The target is a PKD domain-containing protein from Actinomycetes: MPTSEDPSGGLNFAPTFCPPDEEDEPEEESEEPQEPEEQAAESEEAEAEDAPPPPPTITTSDFLDLPFEPAGVSFEPDLVGFGYLNRHVNIFAEVETQVISQEMLGYDVDIRALPSQFHWDYGDGTTRTTSDPGEPLPEFDSAGFEVNRTDTETITSHAYSETGRFPVTVDTVFLGEYRIDGGPWIAIPGSATLTSEPGEADIWRISSRNVSGPCEDLGSWGCNGPIELDEGDSPPKIFEDQYDDHGNWIGQQG

The starting design is an 89-residue minibinder: MSRNIVEVSLTVPKGGISSLVAREFKRFTKKVIRLLRKQFPNPEIYLVAIEIEEDEDGVDVSAFLLVIGADGLDPIEVFTPDELLSDDD

The site centres on a target strand running from Asp202 to Asn210. The binder's first strand pairs with it, while the first helix lies against target Phe82, Tyr84, Trp204, Ile238 and Phe239. Other binder strands reach target Trp221, and the second helix sits by target Arg87. Structures and effects on binding are all computed rather than measured, reflecting how a structure prediction model judges each interface.

## Trial 1: F28L

Does the binder's first helix need an aromatic ring at position 28?

Result: F28L is expected to leave affinity about the same. Phe28 rests against target Tyr84 and Ile206. Leucine keeps only Ile206, which binder Pro81 now also touches. A smaller hydrophobic side chain seems adequate, but the starting design remains the incumbent, the best so far.

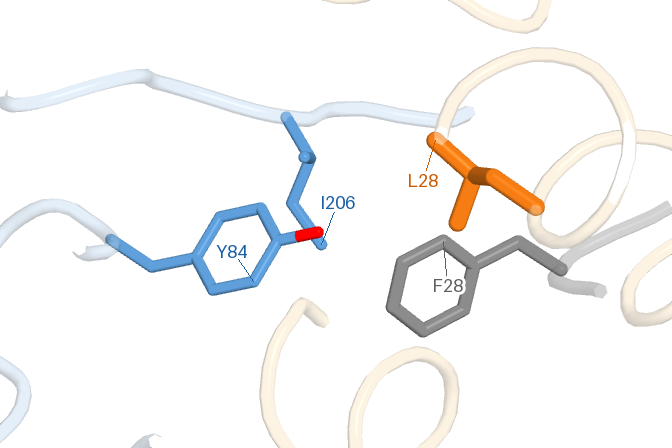
F28L beside target Tyr84 and Ile206, with the old side chain gray, the new one orange and target residues blue. Only one of the repeated predictions is pictured each time, with dashes for its possible hydrogen bonds; some don't hold up in repeat predictions, and the text doesn't count them.

## Trial 2: G16S

What happens when a binder loop glycine becomes serine?

Result: G16S is expected to enhance affinity and is carried forward. Gly16 only grazes target Arg165, whereas serine hydrogen-bonds to target Asp202 and Trp204 and nestles against the tryptophan. Its small hydroxyl probably helps anchor the loop, which may also be less flexible without glycine.

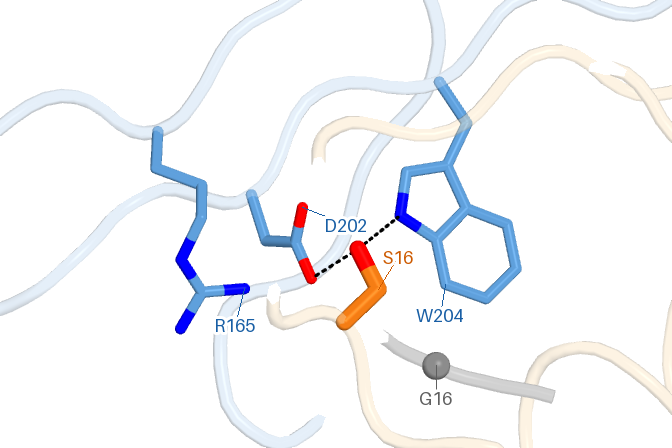
G16S with target Arg165, Asp202 and Trp204.

## Trial 3: F28L with Ser16

Does leucine at binder position 28 behave differently in the new incumbent?

Result: Predicted affinity again holds steady with F28L, and Phe28 stays. This time leucine reaches both target Tyr84 and Ile206. Elsewhere, binder Leu84 gains contact with target Ile206, while hydrogen bonds from binder Ile5 to target Ser212 and binder Ser16 to target Trp204 disappear.

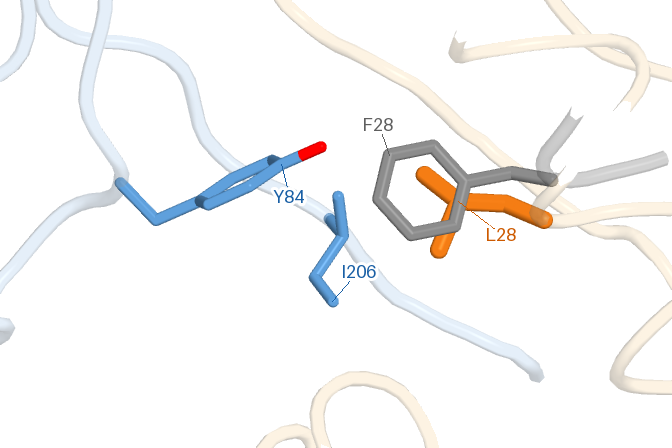
F28L with target Tyr84 and Ile206.

## Trial 4: L47W

How does a larger side chain fare on the binder's second strand?

Result: L47W is expected to make little difference to affinity and is set aside. Leucine touches target Trp249, while tryptophan meets target Pro236 instead. The added bulk appears to trade one nonpolar contact for another.

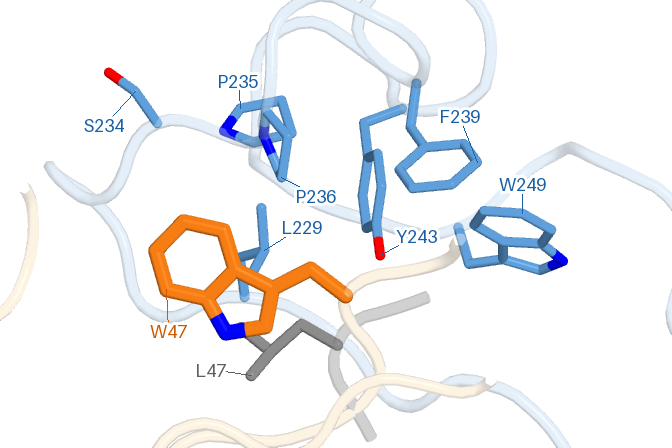
L47W among target residues including Pro236, Phe239 and Trp249.

## Trial 5: S9Q+L10R+E44F

What follows from editing the binder's first two strands together?

Result: S9Q+L10R+E44F is expected to reduce affinity sharply and is rejected. In the incumbent, Ser9 pairs with the backbone of target Ser207, Leu10 lies against target Trp204 and Ile206, and Glu44 has no consistent partner. The variant cannot be placed reliably on the target. Putting charged arginine into a hydrophobic patch is a plausible cause, but no edit is isolated.

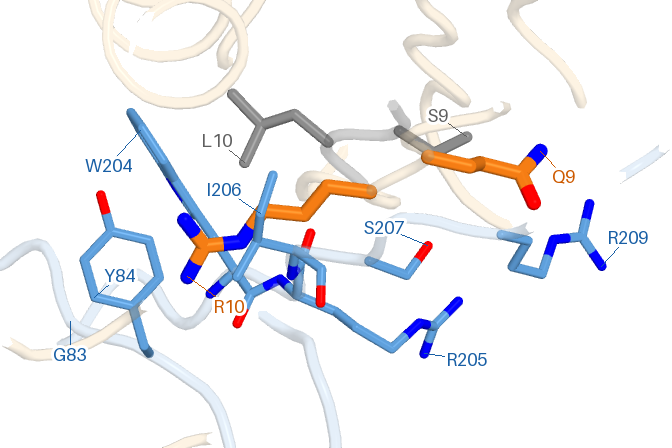
L10R and S9Q overlaid on the incumbent's pose, near target Trp204, Ile206 and Ser207.

## Trial 6: P81W

Does tryptophan suit position 81 in the binder's second helix?

Result: P81W is expected to reduce affinity, so proline stays. Pro81 merely brushes target Arg87 and Ile206. Tryptophan spreads across target Tyr84, Leu85, Arg87, Arg205 and Ile206, and hydrogen-bonds to the backbone of that leucine. These richer contacts do not explain the loss, though proline may help shape the helix.

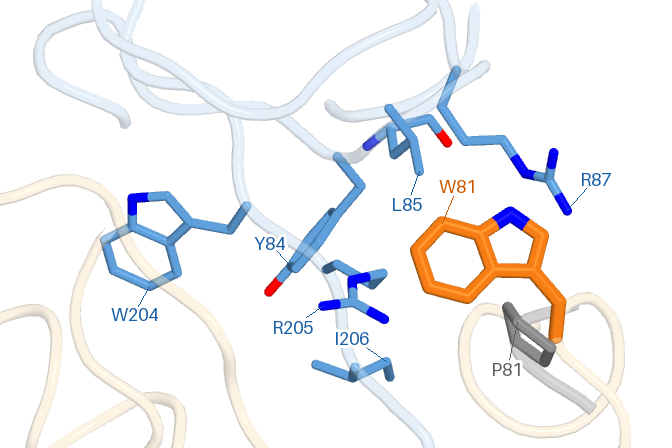
P81W with target Tyr84, Leu85, Arg87, Trp204, Arg205 and Ile206.

## Trial 7: P13Q+E44S+L85H

How does the binder respond to polar replacements at three separate sites?

Result: A large drop in affinity is predicted for P13Q+E44S+L85H, and the incumbent stands. Binder Pro13 normally sits by target Gly164 and Arg165, and binder Leu85 against target Tyr84, Arg87 and Ile206, while binder Glu44 makes no lasting contact. No dependable binding arrangement emerges for the variant. Losing either nonpolar side chain could be responsible.

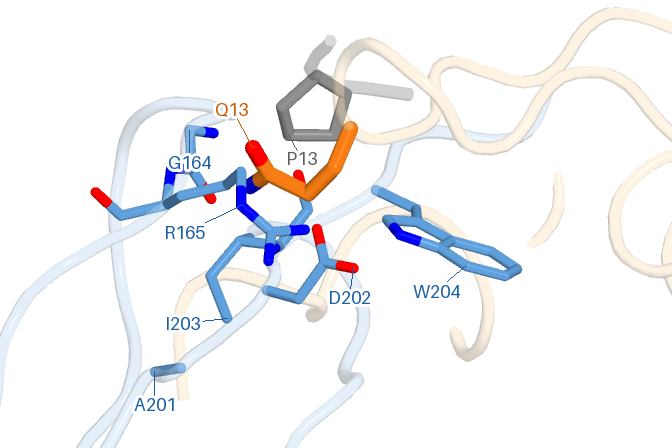
P13Q overlaid on the incumbent's pose, near target Gly164, Arg165, Asp202 and Ile203.

## Trial 8: S9T

Does one extra methyl group matter on the binder's first strand?

Result: S9T is expected to enhance affinity and joins the incumbent. Both residues make the same backbone pairing with target Ser207. Elsewhere, binder Leu84 picks up target Ile206, and binder Thr11 loses a hydrogen bond to target Arg205. With no new contact at position 9, the benefit may come from beta-branched threonine's preference for strands.

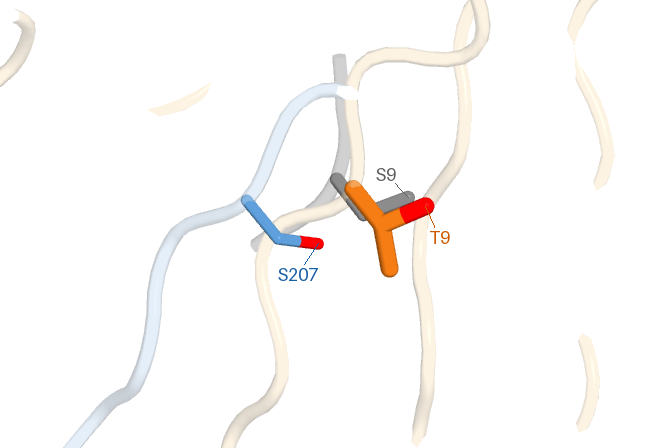
S9T opposite target Ser207.

## Trial 9: K26N

How much does the charge at position 26 in the binder's first helix contribute?

Result: K26N leaves expected affinity essentially unchanged and is not kept. Lys26 forms a salt bridge with target Asp241, touches target Ile238 and Phe239, and hydrogen-bonds to the isoleucine's backbone. Asparagine retains only the packing against Ile238, suggesting that the other interactions add little overall.

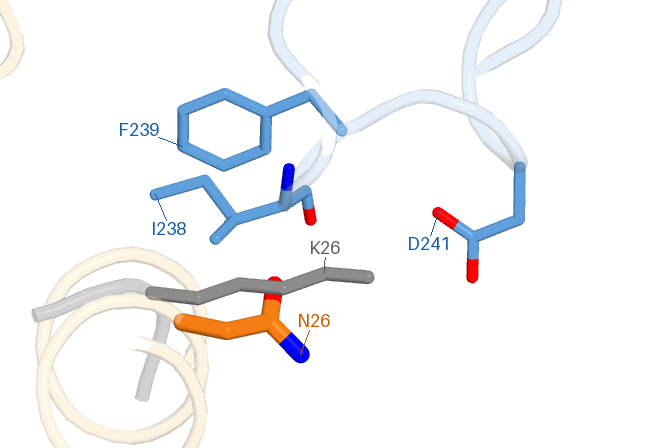
K26N with target Ile238, Phe239 and Asp241.

## Trial 10: L85E

What does a negative charge do at position 85 in the binder's second helix?

Result: L85E is expected to reduce affinity greatly, so leucine remains. Glutamate still touches target Tyr84, Arg87 and Ile206, and even adds a salt bridge to the arginine. Stripping water from a carboxylate beside tyrosine and isoleucine probably costs more than that bridge repays. A preference for nonpolar character would also fit trial 7, which includes histidine here.

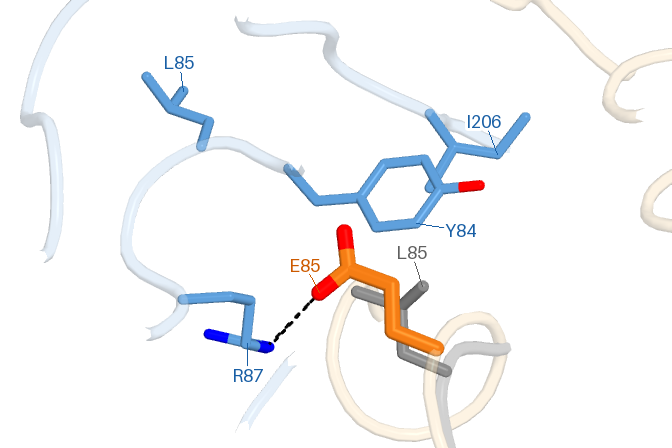
Binder edit L85E with target Tyr84, Leu85, Arg87 and Ile206.

## Trial 11: F64I

How does isoleucine compare with phenylalanine on the binder's third strand?

Result: No appreciable shift in affinity is predicted for F64I, and Phe64 stays. The ring spans target Val211 and Trp221, whereas isoleucine reaches only Trp221. This position's contact with the valine appears dispensable.

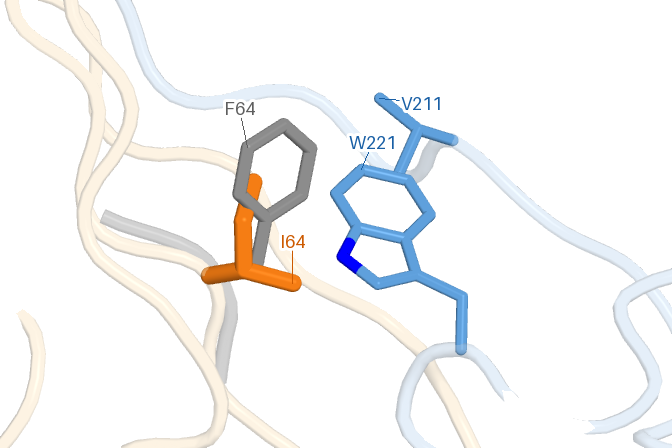
F64I beside target Val211 and Trp221.

## Trial 12: T9W

What happens with a large aromatic residue at binder position 9?

Result: T9W is expected to reduce affinity steeply, and threonine is retained. Tryptophan preserves the backbone pairing with target Ser207 and leans on both it and target Arg209. However, binder Ile5 loses its hydrogen bond to target Ser212, and binder Phe64 parts from target Val211. The bulk may disturb the paired strands, consistent with serine and threonine both faring better.

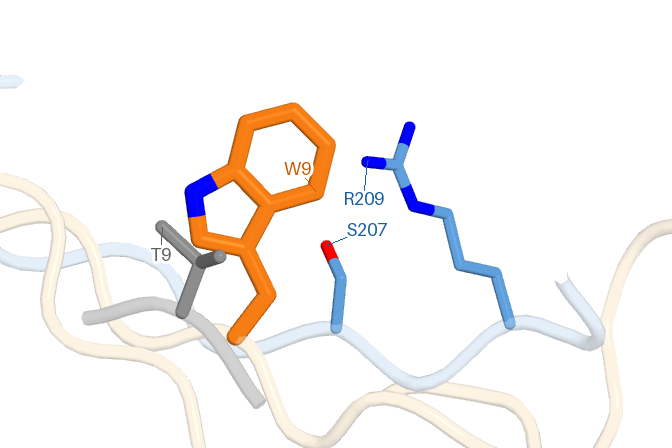
T9W with target Ser207 and Arg209.

## Trial 13: A49Y

Does an aromatic ring at position 49 on the binder's second strand change anything?

Result: With A49Y, predicted affinity stays level, so the incumbent keeps alanine. Both side chains touch target Trp221, and the much larger tyrosine finds no additional partner.

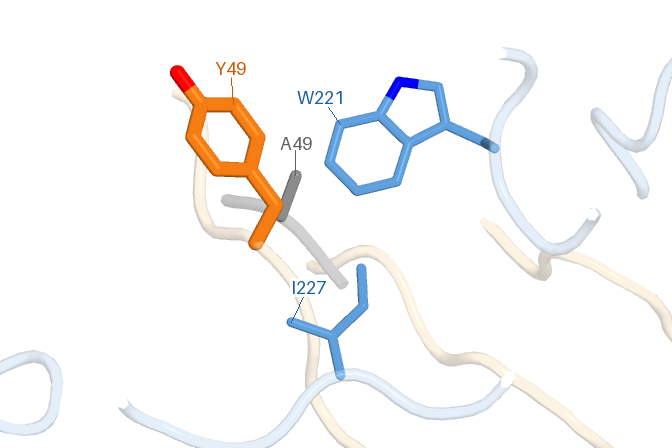
A49Y near target Trp221 and Ile227.

## Trial 14: F25L+G58F+I76D

What comes of changing the binder's first helix, third strand and a loop at once?

Result: F25L+G58F+I76D is expected to enhance affinity, and all three edits are carried forward. Leu25 gives up phenylalanine's contacts with target Ile238 and Phe239, although binder Ala22 now meets that isoleucine. Phe58 reaches target Thr163, where glycine has no regular contact. Asp76 keeps the backbone pairing with target Asn210, and binder Asn4 gains a hydrogen bond to target Ser212. The new contacts may outweigh the lost ones, but no single edit can be credited.

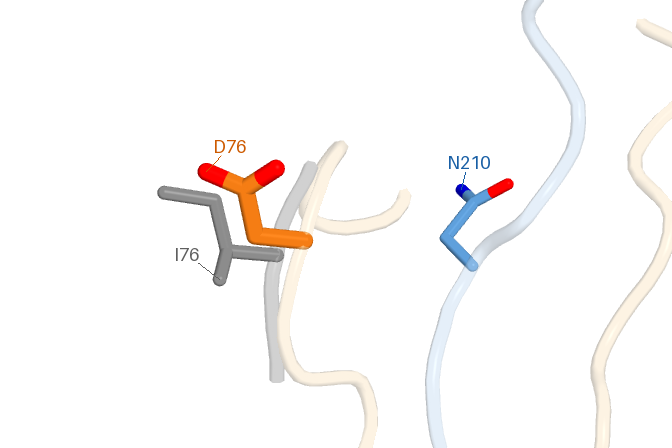
I76D opposite target Asn210.

## Trial 15: I17N

How does a polar residue fare at binder loop position 17?

Result: I17N is expected to have little effect on affinity and is not adopted. Ile17 touches target Val80, while asparagine finds no stable partner. That hydrophobic contact seems to contribute little.

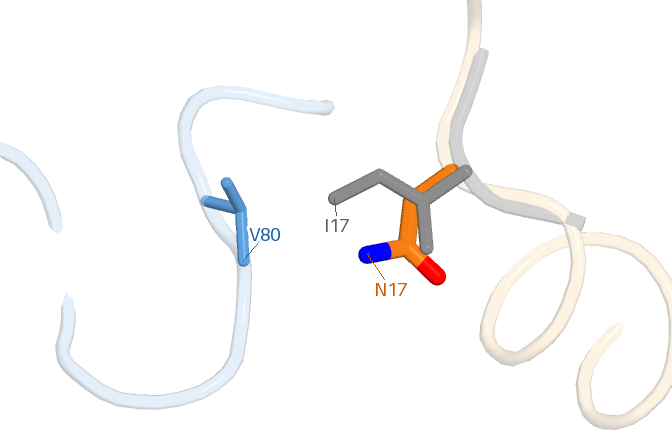
I17N near target Val80.

## The final design

The overall best comes from trial 14 and carries S9T+G16S+F25L+G58F+I76D, with predicted affinity far above that of the start.

Its sequence is: MSRNIVEVTLTVPKGSISSLVARELKRFTKKVIRLLRKQFPNPEIYLVAIEIEEDEDFVDVSAFLLVIGADGLDPDEVFTPDELLSDDD

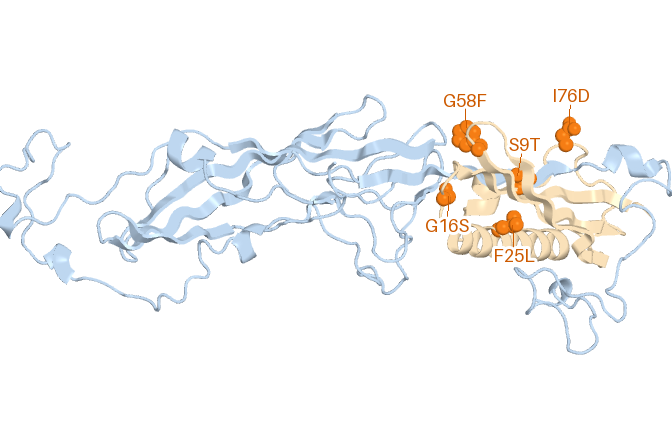
The final complex, with the target pale blue, the binder pale orange and side chains that differ from the start as orange spheres.

## What this target wants

The predictions favor a binder that pairs its backbone with target Arg205 through Val211, using binder positions 5, 7, 9 and 11 along with 76 and 78. Compact threonine does best among the residues tried at position 9, and serine at 16 supplies hydrogen bonds to target Asp202 and Trp204.

They also favor nonpolar cover around target Tyr84, Trp204 and Ile206. That means leucine at binder position 85, phenylalanine or leucine at 28, and probably leucine at 10. Binder Leu10 and Pro13 both look worth keeping, though each is changed only alongside other edits. Likewise, binder Leu25, Phe58 and Asp76 are supported only as a set. Binder positions 17, 26, 47, 49 and 64 tolerate the replacements tried without benefit.

The edits to avoid are tryptophan at binder position 9 or 81 and glutamate at 85. Each adds local contacts yet lowers predicted affinity, so a side chain's fit to its surroundings appears to matter more than how much of the target it touches.